The binder, an antibody Fv, covers a patch of loops, strands and helix edges on a PTS EIIB type-1 domain-containing protein from Bacillota. Every structure here, and every gain, loss or tie, is a computed estimate rather than a measurement.

Target sequence: MAYKELARKIVENVGGKENVRSVVHCITRLRFKLKDEGKANTEVLKNMDGVVTVMKSGGQYQVVIGNHVPDVFEAVVKEGGFETSTSQSPEDDSNDSDQSLLSRAIDTI

Starting design: VH: QVQLVQSGAEVKKPGASVKVSCKAFGYTSDYAFIHWVRQAPGQGLEWVGWIFPLNGTAKYAQKFQGRVTMTRDTSISTAYMELSRLRSDDTAVYYCARQELDYTIGGKEVWGQGTMVTVSS VL: DIQMTQSPSSVSASVGDRVTIACRASQDISKYLNWYQQRPGKAPQLLIYAASNLESGVPSRFSGSGSGTDFTLTINSLQPEDFATYYCQQELLGLLTFGGGTKLEIK

Here is the predicted structure of the unmutated complex.
Amino acid sequence: MAYKELARKIVENVGGKENVRSVVHCITRLRFKLKDEGKANTEVLKNMDGVVTVMKSGGQYQVVIGNHVPDVFEAVVKEGGFETSTSQSPEDDSNDSDQSLLSRAIDTI
Amino acid sequence: QVQLVQSGAEVKKPGASVKVSCKAFGYTSDYAFIHWVRQAPGQGLEWVGWIFPLNGTAKYAQKFQGRVTMTRDTSISTAYMELSRLRSDDTAVYYCARQELDYTIGGKEVWGQGTMVTVSS
Amino acid sequence: DIQMTQSPSSVSASVGDRVTIACRASQDISKYLNWYQQRPGKAPQLLIYAASNLESGVPSRFSGSGSGTDFTLTINSLQPEDFATYYCQQELLGLLTFGGGTKLEIK
């Protein structure tokens, strides 16, 4: 997996898998909802190879990756130990589970 | 359509610095890389680095660490590459290239016309 | 630091020929390899991205294949405008490295 090390460092620097409520991706960004954004190491993330920048918007902690984000997202899900078998609908976002994962493929092209 | 226009040719002495500009025309956003790539006469392509104009973050090839600085002025849609302590082997054509991050709104990768930088004693 | 090795460094061919150019990475770069064409005196132009996807406007006689460390550019039925230098370029982790180039000359 070409992005294994990057994914491990991303999960670590958003405060560990326990700090992640959910992660999805759009065309260029990983979009985290974190329990505590204060646990994230924003300047470390901004300076990582493979990360363009970090943006905070709409209650999301966004890690900008670029057009390779689908592969990075798969690696992040794997490294964080998130559930990969079935996407849960919005009604399963209770915010109590560290293992809650919503996988959303943005296939716009 | 996006076009990149670079500053004109430069002749420099060893030890000097050069600053090349790259101005974007057409509808552009700052949500794109501006890469700098050079090519010595008769030689291959060599990546120098990129800048992300939205926030000014830049990454440089290891060979250029400590000698290159990439900046931008978003108010005039212009990126800059400054190379210091010039040597004769820095003689090259320097290209800028714009790569959209959001491929759904982006067009084709666009290159500037190149800027010849000649370093001679 | 990822090294990209192209072969051959040059090739002579005739219009109508099929040409294959190889590129090898010093480590696994997945599918994150691009191919560029550069005509003399011109800026490079992107042909292929992510190993096998044609850039908009690129003729279908160009194709790319490979993943991991070994990649190939193929040009079927060469046209006069195809005589140029070709570069592979990796972009793993947002750090770019070009291959040394392959000059395609008319026989």
């Amino acid at each position: 997996m070409a992005y294994k090390e990057l994914a491990r460092k991303i999960v670590e620097n958003v405060g560990g898998k326990e700090n992640v409520r959910s992660v999805v991706h759009c065309i260029t960004r990983l979009r985290f909802k974190l329990k505590d954004e204060g646990k994230a190491n924003t300047e470390v993330l901004k300076n990582m190879d493979g990360v363009v920048t970090v943006m905070k918007s709409g209650g999301q902690y966004q890690v900008v990756i670029g057009n390779h984000v689908p592969d990075v997202f798969e690696a992040v899900v794997k490294e964080g130990g998130f559930e990969t078998s079935t996407s849960q609908s919005p009604e399963d976002d209770s915010n109590d589970s560290d293992q809650s994962l919503l996988s959303r493929a943005i296939d716009t092209i | 359509q996006v076009q990149l226009v670079q500053s004109g040719a430069e002749v420099k002495k060893p030890g000097a610095s050069v600053k090349v500009s790259c101005k974007a025309f057409g509808y552009t956003s700052d949500y794109a890389f501006i890469h700098w790539v050079r090519q010595a006469p008769g030689q291959g392509l060599e990546w120098v680095g990129w800048i992300f104009p939205l926030n000014g973050t830049a990454k440089y090839a290891q060979k250029f660490q400590g000698r290159v600085t990439m900046t931008r002025d978003t108010s005039i849609s212009t990126a800059y590459m400054e190379l210091s302590r010039l040597r004769s082997d820095d003689t090259a054509v320097y290209y800028c290239a714009r790569q959209e991050l959001d491929y759904t709104i982006g067009g084709k990768e666009v290159w500037g016309q190149g800027t010849m930088v000649t370093v001679s004693s | 630091d990822i090294q990209m090795t192209q072969s051959p460094s040059s090739v002579s061919a005739s219009v109508g020929d099929r040409v294959t150019i190889a590129c090898r990475a010093s480590q696994d770069i997945s599918k994150y390899l691009n191919w560029y064409q550069q005509r003399p005196g011109k800026a490079p132009q992107l042909l292929i991205y992510a190993a096998s996807n044609l850039e908009s406007g690129v003729p279908s006689r160009f194709s790319g294949s490979g993943s991991g460390t070994d990649f190939t550019l193929t040009i079927n039925s060469l046209q006069p405008e195809d005589f140029a230098t070709y570069y592979c370029q990796q972009e793993l982790l947002g750090l770019l490295t070009f291959g040394g180039g392959t000059k395609l000359e008319i026989k």

Numbering runs sequentially along each chain, not by an antibody scheme. Each variant is built on and compared with the current lead, initially the starting design.

## Variant 1: heavy 31 and 101

Methionine goes in place of heavy Tyr31, which hydrogen-bonds to target Thr28 and Arg29, and glutamate in place of heavy Leu101, which touches target Val52 and Gly66. Predicted binding is much weaker. No reliable pose emerges; lost hydrogen bonds and a charge beside valine may both contribute.

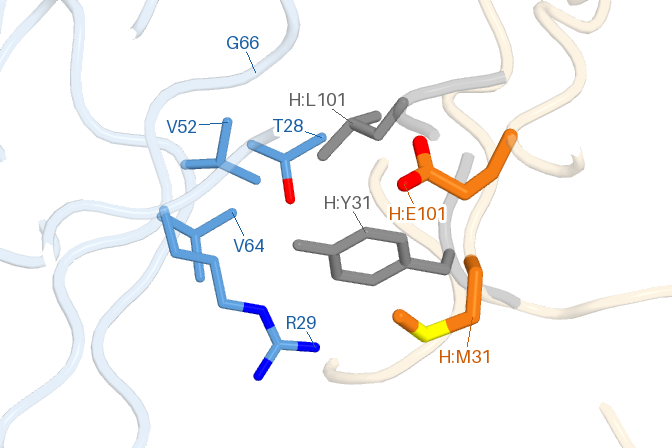
Heavy Met31 and Glu101 overlaid on the earlier pose near target Thr28, Arg29 and Val52, with old side chains gray, new ones orange and target residues blue. Each close-up shows one of several predicted models, with close polar atoms joined by dashes; a bond that most other predictions lack is treated as absent in the text.

## Variant 2: heavy 52 and 59

This variant has tyrosine in place of heavy Phe52, which rests on target Val52, and glutamate in place of heavy Lys59, which grazes target Asn47 through Asp49. It is expected to be a much weaker binder. Its placement is uncertain, but the glutamate may repel Asp49, or the hydroxyl may fit poorly.

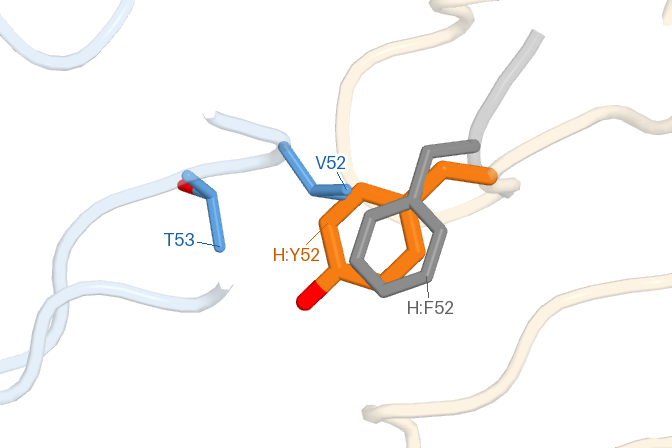
Tyrosine in place of heavy Phe52, with target Val52 and Thr53.

## Variant 3: heavy 102 and light 92

Proline goes in place of heavy Asp102, which brushes target Ile27 and Thr28, and threonine in place of light Leu92, which lies against target Tyr3. Predicted binding is about the same. In a shifted pose, proline settles against Ile27 and Thr28 while threonine only skims Tyr3, so gains and losses may cancel.

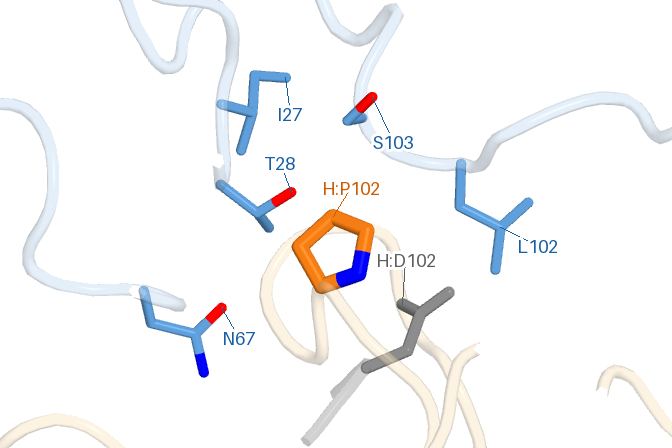
Proline in place of heavy Asp102, with target Ile27 and Thr28.

## Variant 4: heavy 104

The swap is phenylalanine in place of heavy Thr104, which touches target Ile27. Predicted binding holds level. The ring meets target Asn67 instead and heavy Tyr103 leaves Ile27, apparently an even trade.

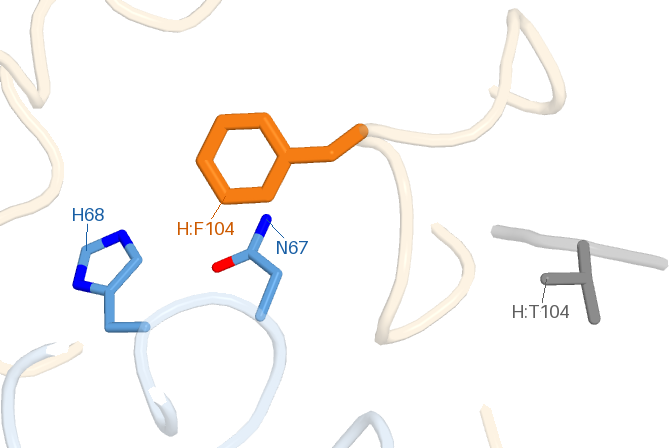
Phenylalanine in place of heavy Thr104, with target Asn67 and His68.

## Variant 5: heavy 31 and light 93

Valine goes in place of heavy Tyr31, the partner of target Thr28 and Arg29, and glutamine in place of light Leu93, which nestles among target Tyr3, Leu6, Asp49 and Gly50. A much weaker binder is expected. No dependable pose is found, perhaps because valine cannot make tyrosine's hydrogen bonds and glutamine is too polar for leucine's niche.

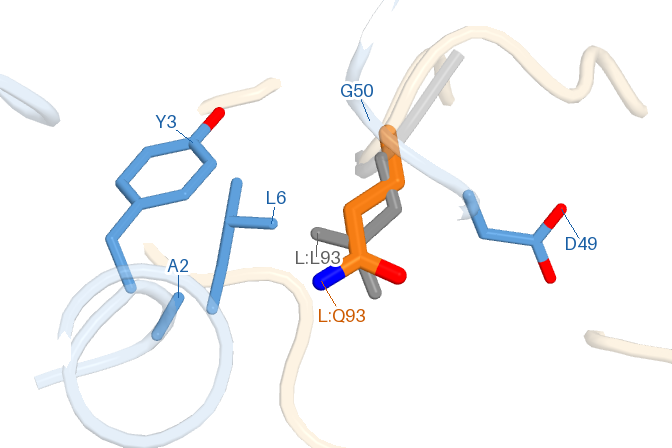
Glutamine in place of light Leu93, with target Tyr3, Leu6 and Asp49.

## Variant 6: heavy 102

Asparagine goes in place of heavy Asp102, at the fringe of target Ile27 and Thr28. Predicted binding is stronger, and this becomes the current lead. Asparagine rests against Ile27, probably because a neutral amide sheds water more easily than a carboxylate beside a hydrophobic side chain.

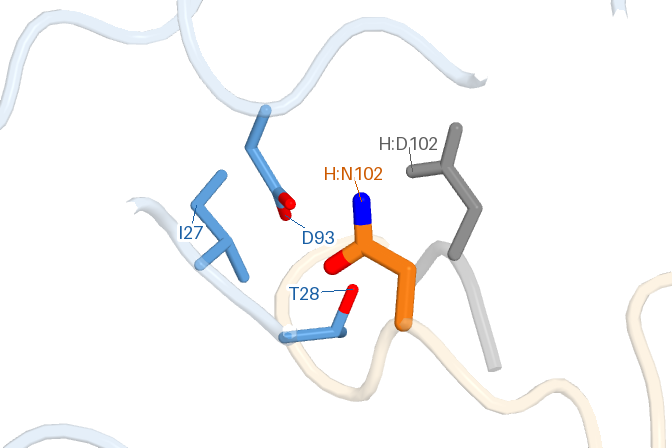
Asparagine in place of heavy Asp102, with target Ile27 and Thr28.

## Variant 7: heavy 30 and light 93

Here tyrosine stands in place of heavy Asp30, which has no lasting contact, and histidine in place of light Leu93, which touches target Tyr3, Leu6, Asp49 and Gly50. The prediction is weaker binding. Tyrosine reaches target Leu101 and Arg104, while histidine keeps the backbone hydrogen bond to Gly50 but loses Leu6. Leucine's hydrophobic fit may outweigh the added contacts.

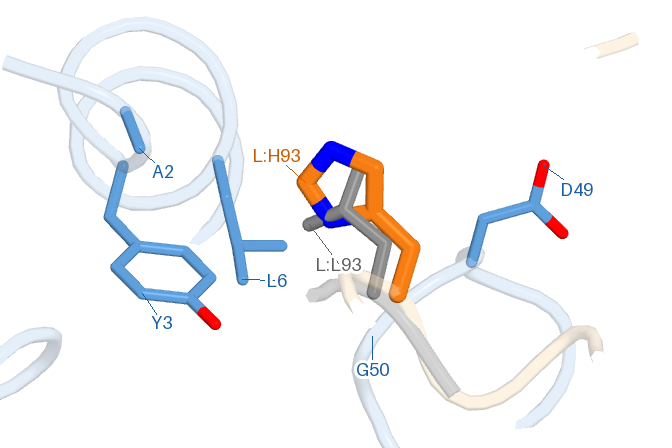
Histidine in place of light Leu93, with target Tyr3, Leu6 and Gly50.

## Variant 8: heavy 29

Phenylalanine goes in place of heavy Ser29, which makes no consistent target contact. Predicted binding is weaker. The ring finds no partner either, but the pose moves and heavy Tyr31 loses its hydrogen bonds to target Thr28 and Arg29, suggesting that bulk here disturbs the loop.

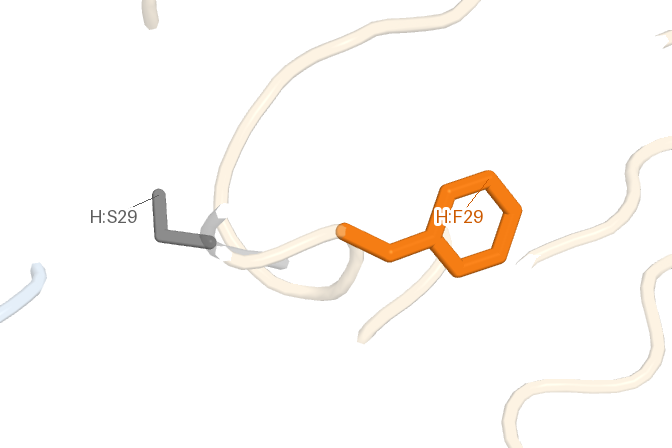
Phenylalanine in place of heavy Ser29, with no target residue close enough to draw.

## Variant 9: heavy 29 and 31

The swaps are tyrosine in place of heavy Ser29, off the interface, and histidine in place of heavy Tyr31, which bonds to target Thr28 and Arg29. This is expected to be a weaker binder. The pose shifts and neither new residue engages the target steadily; histidine may be too short to stand in for tyrosine.

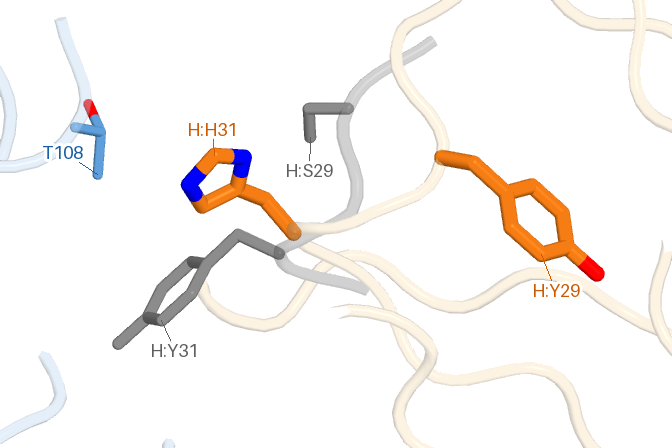
Tyrosine and histidine in place of heavy Ser29 and Tyr31, with target Thr108.

## Variant 10: light 30 and 92

Threonine goes in place of light Ser30, which grazes target Asp71, and valine in place of light Leu92, which contacts target Ala2 and Tyr3. Predicted binding is essentially unchanged. Threonine still grazes Asp71 and valine only brushes target Tyr3 and His68, but new hydrogen bonds elsewhere, including light Glu91 to target Asn67, may compensate.

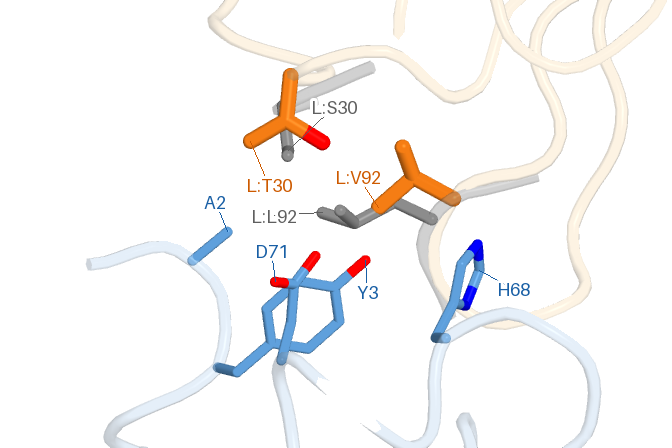
Threonine and valine in place of light Ser30 and Leu92, with target Tyr3, His68 and Asp71.

## Variant 11: heavy 31

Methionine in place of heavy Tyr31 now comes alone, removing the ring that meets target Thr28, Arg29 and Val64. Binding is predicted to be weaker. The pose shifts, and methionine merely skims Arg29 and Val64 without hydrogen bonding, which suggests that tyrosine's ring and hydroxyl suit this spot.

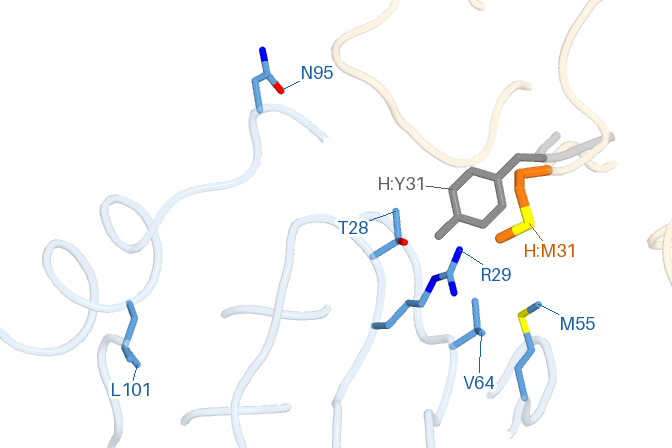
Methionine in place of heavy Tyr31, with target Thr28, Arg29 and Val64.

## Variant 12: heavy 33 and light 94

Tyrosine goes in place of heavy Phe33, which sits on target Val52, and aspartate in place of light Gly94, which has no stable contact. Predicted binding is much weaker. Without a trustworthy pose the cause is open: the hydroxyl may crowd Val52, or the light loop may need glycine's flexibility.

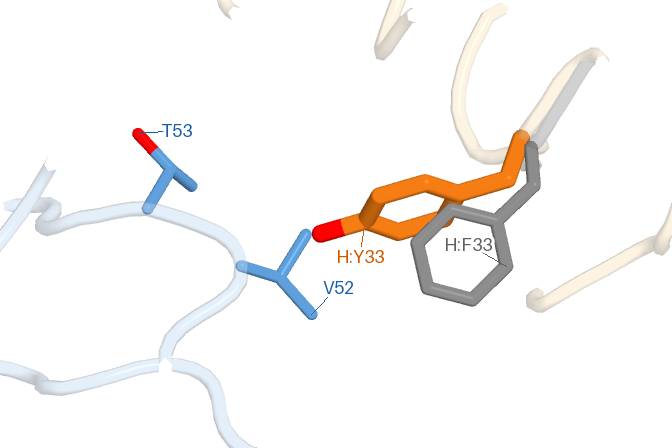
Tyrosine in place of heavy Phe33, overlaid on the earlier pose with target Val52 and Thr53.

## Variant 13: light 30 and 32

This variant puts asparagine in place of light Ser30, near target Asp71, and phenylalanine in place of light Tyr32, which hydrogen-bonds to Asp71 and touches target Tyr3 and His68. A weaker binder is expected. Phenylalanine keeps Tyr3 and His68, but neither new residue holds Asp71, so the missing hydroxyl is a plausible contributor.

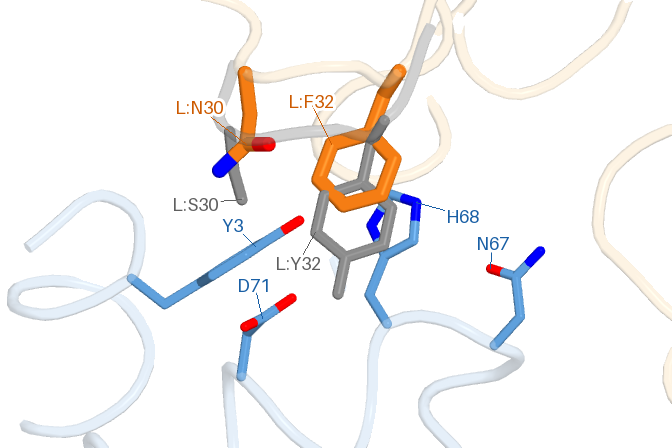
Asparagine and phenylalanine in place of light Ser30 and Tyr32, with target Tyr3, His68 and Asp71.

## Variant 14: heavy 55 and 103

Aspartate goes in place of heavy Asn55, which hydrogen-bonds to target Thr53, and arginine in place of heavy Tyr103, which leans on target Asn67. Predicted binding is stronger, and both swaps join the current lead. In a shifted pose, aspartate keeps the bond and also packs against Thr53, while the backbones of heavy Arg103 and Leu101 bond to Asn67. A better polar fit at either site could be responsible.

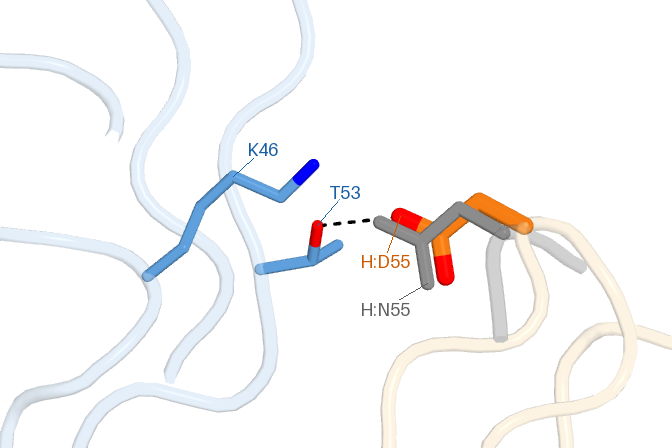
Aspartate in place of heavy Asn55, with target Lys46 and Thr53.

## Variant 15: heavy 108 and light 31

Methionine goes in place of heavy Lys108 and arginine in place of light Lys31; neither lysine contacts the target steadily in the current lead. The result is expected to be a much weaker binder. The new arginine forms a salt bridge with target Asp71, but backbone hydrogen bonds to target Asn67 and Tyr3 disappear. These contacts hardly explain so large a drop.

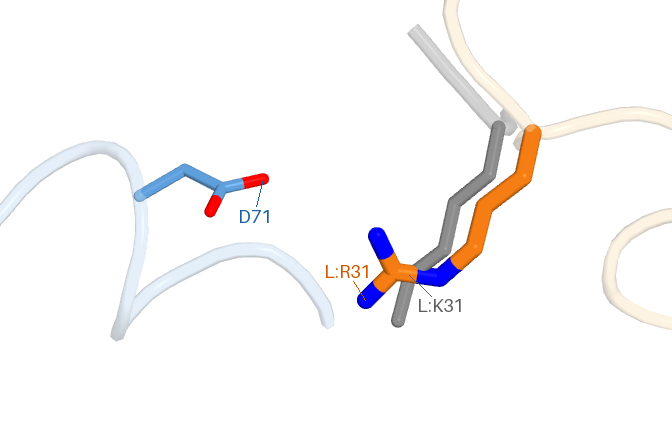
Arginine in place of light Lys31, with target Asp71.

## Variant 16: heavy 55 and light 95

The swaps are lysine in place of heavy Asp55, bonded to target Thr53, and phenylalanine in place of light Leu95, lying against target Asp49. Predicted binding weakens. Phenylalanine stays on Asp49, but the pose moves and lysine leaves Thr53 for target Met55. Its amine cannot accept a hydrogen bond, which may be part of the cost.

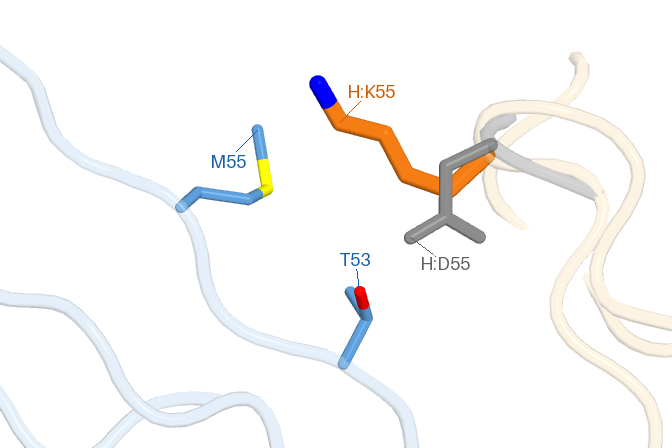
Lysine in place of heavy Asp55, with target Thr53 and Met55.

## Variant 17: heavy 33 and 50

Leucine goes in place of heavy Phe33 and tyrosine in place of heavy Trp50, both of which press on target Val52. Predicted binding is stronger, making this the current lead. Leucine keeps that contact, while tyrosine only brushes target Val51 and Val52. Smaller side chains may relieve crowding, though the contacts alone do not explain the gain.

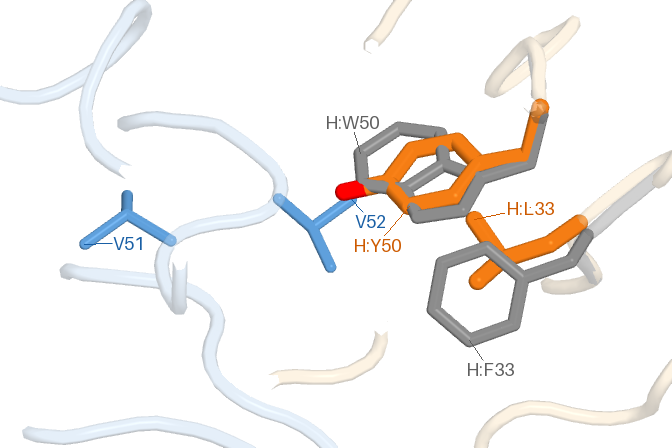
Leucine and tyrosine in place of heavy Phe33 and Trp50, with target Val51 and Val52.

## What the predictions favor

Variant 17 is the best overall, carrying heavy Leu33, Tyr50, Asp55, Asn102 and Arg103 with an unchanged light chain. Its interface is modelled confidently, and its predicted binding is much stronger than the starting design's.

Final design: VH: QVQLVQSGAEVKKPGASVKVSCKAFGYTSDYALIHWVRQAPGQGLEWVGYIFPLDGTAKYAQKFQGRVTMTRDTSISTAYMELSRLRSDDTAVYYCARQELNRTIGGKEVWGQGTMVTVSS VL: DIQMTQSPSSVSASVGDRVTIACRASQDISKYLNWYQQRPGKAPQLLIYAASNLESGVPSRFSGSGSGTDFTLTINSLQPEDFATYYCQQELLGLLTFGGGTKLEIK

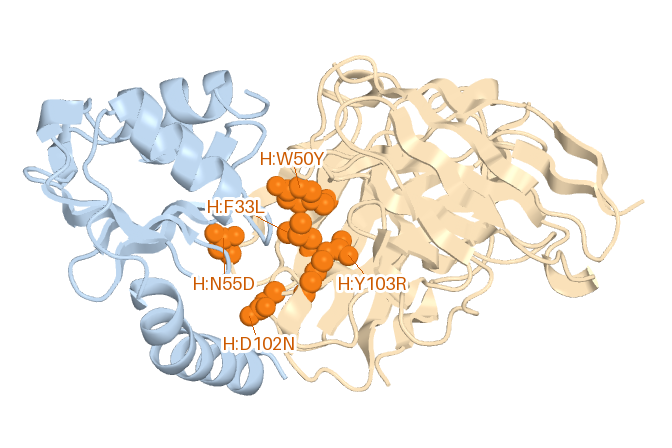
The final complex, with the target pale blue, the binder pale orange and side chains that differ from the start as orange spheres.

The predictions favor tyrosines at heavy 31, for target Thr28 and Arg29, and at light 32, for target Tyr3, His68 and Asp71. They favor hydrophobic side chains at heavy 33 and 52 over target Val52, and leucine at light 93 beside target Tyr3 and Gly50. The preferred polar partners are neutral asparagine at heavy 102 by target Ile27, a hydrogen-bond acceptor at heavy 55 for target Thr53, and lysine at heavy 59 for the target backbone, with heavy Arg103 resting on target Asn67. Of these preferences, only those at heavy 31 and 102 rest on single swaps.

Heavy 104 and light 92 appear tolerant. The predictions argue against replacing heavy Tyr31 or adding bulk at heavy 29. Less certainly, since the swaps come in pairs, they disfavor hydroxyls on the rings at heavy 33 and 52, polar residues at light 93, acids at heavy 59 or light 94, lysine at heavy 55, and heavy Met108 combined with light Arg31.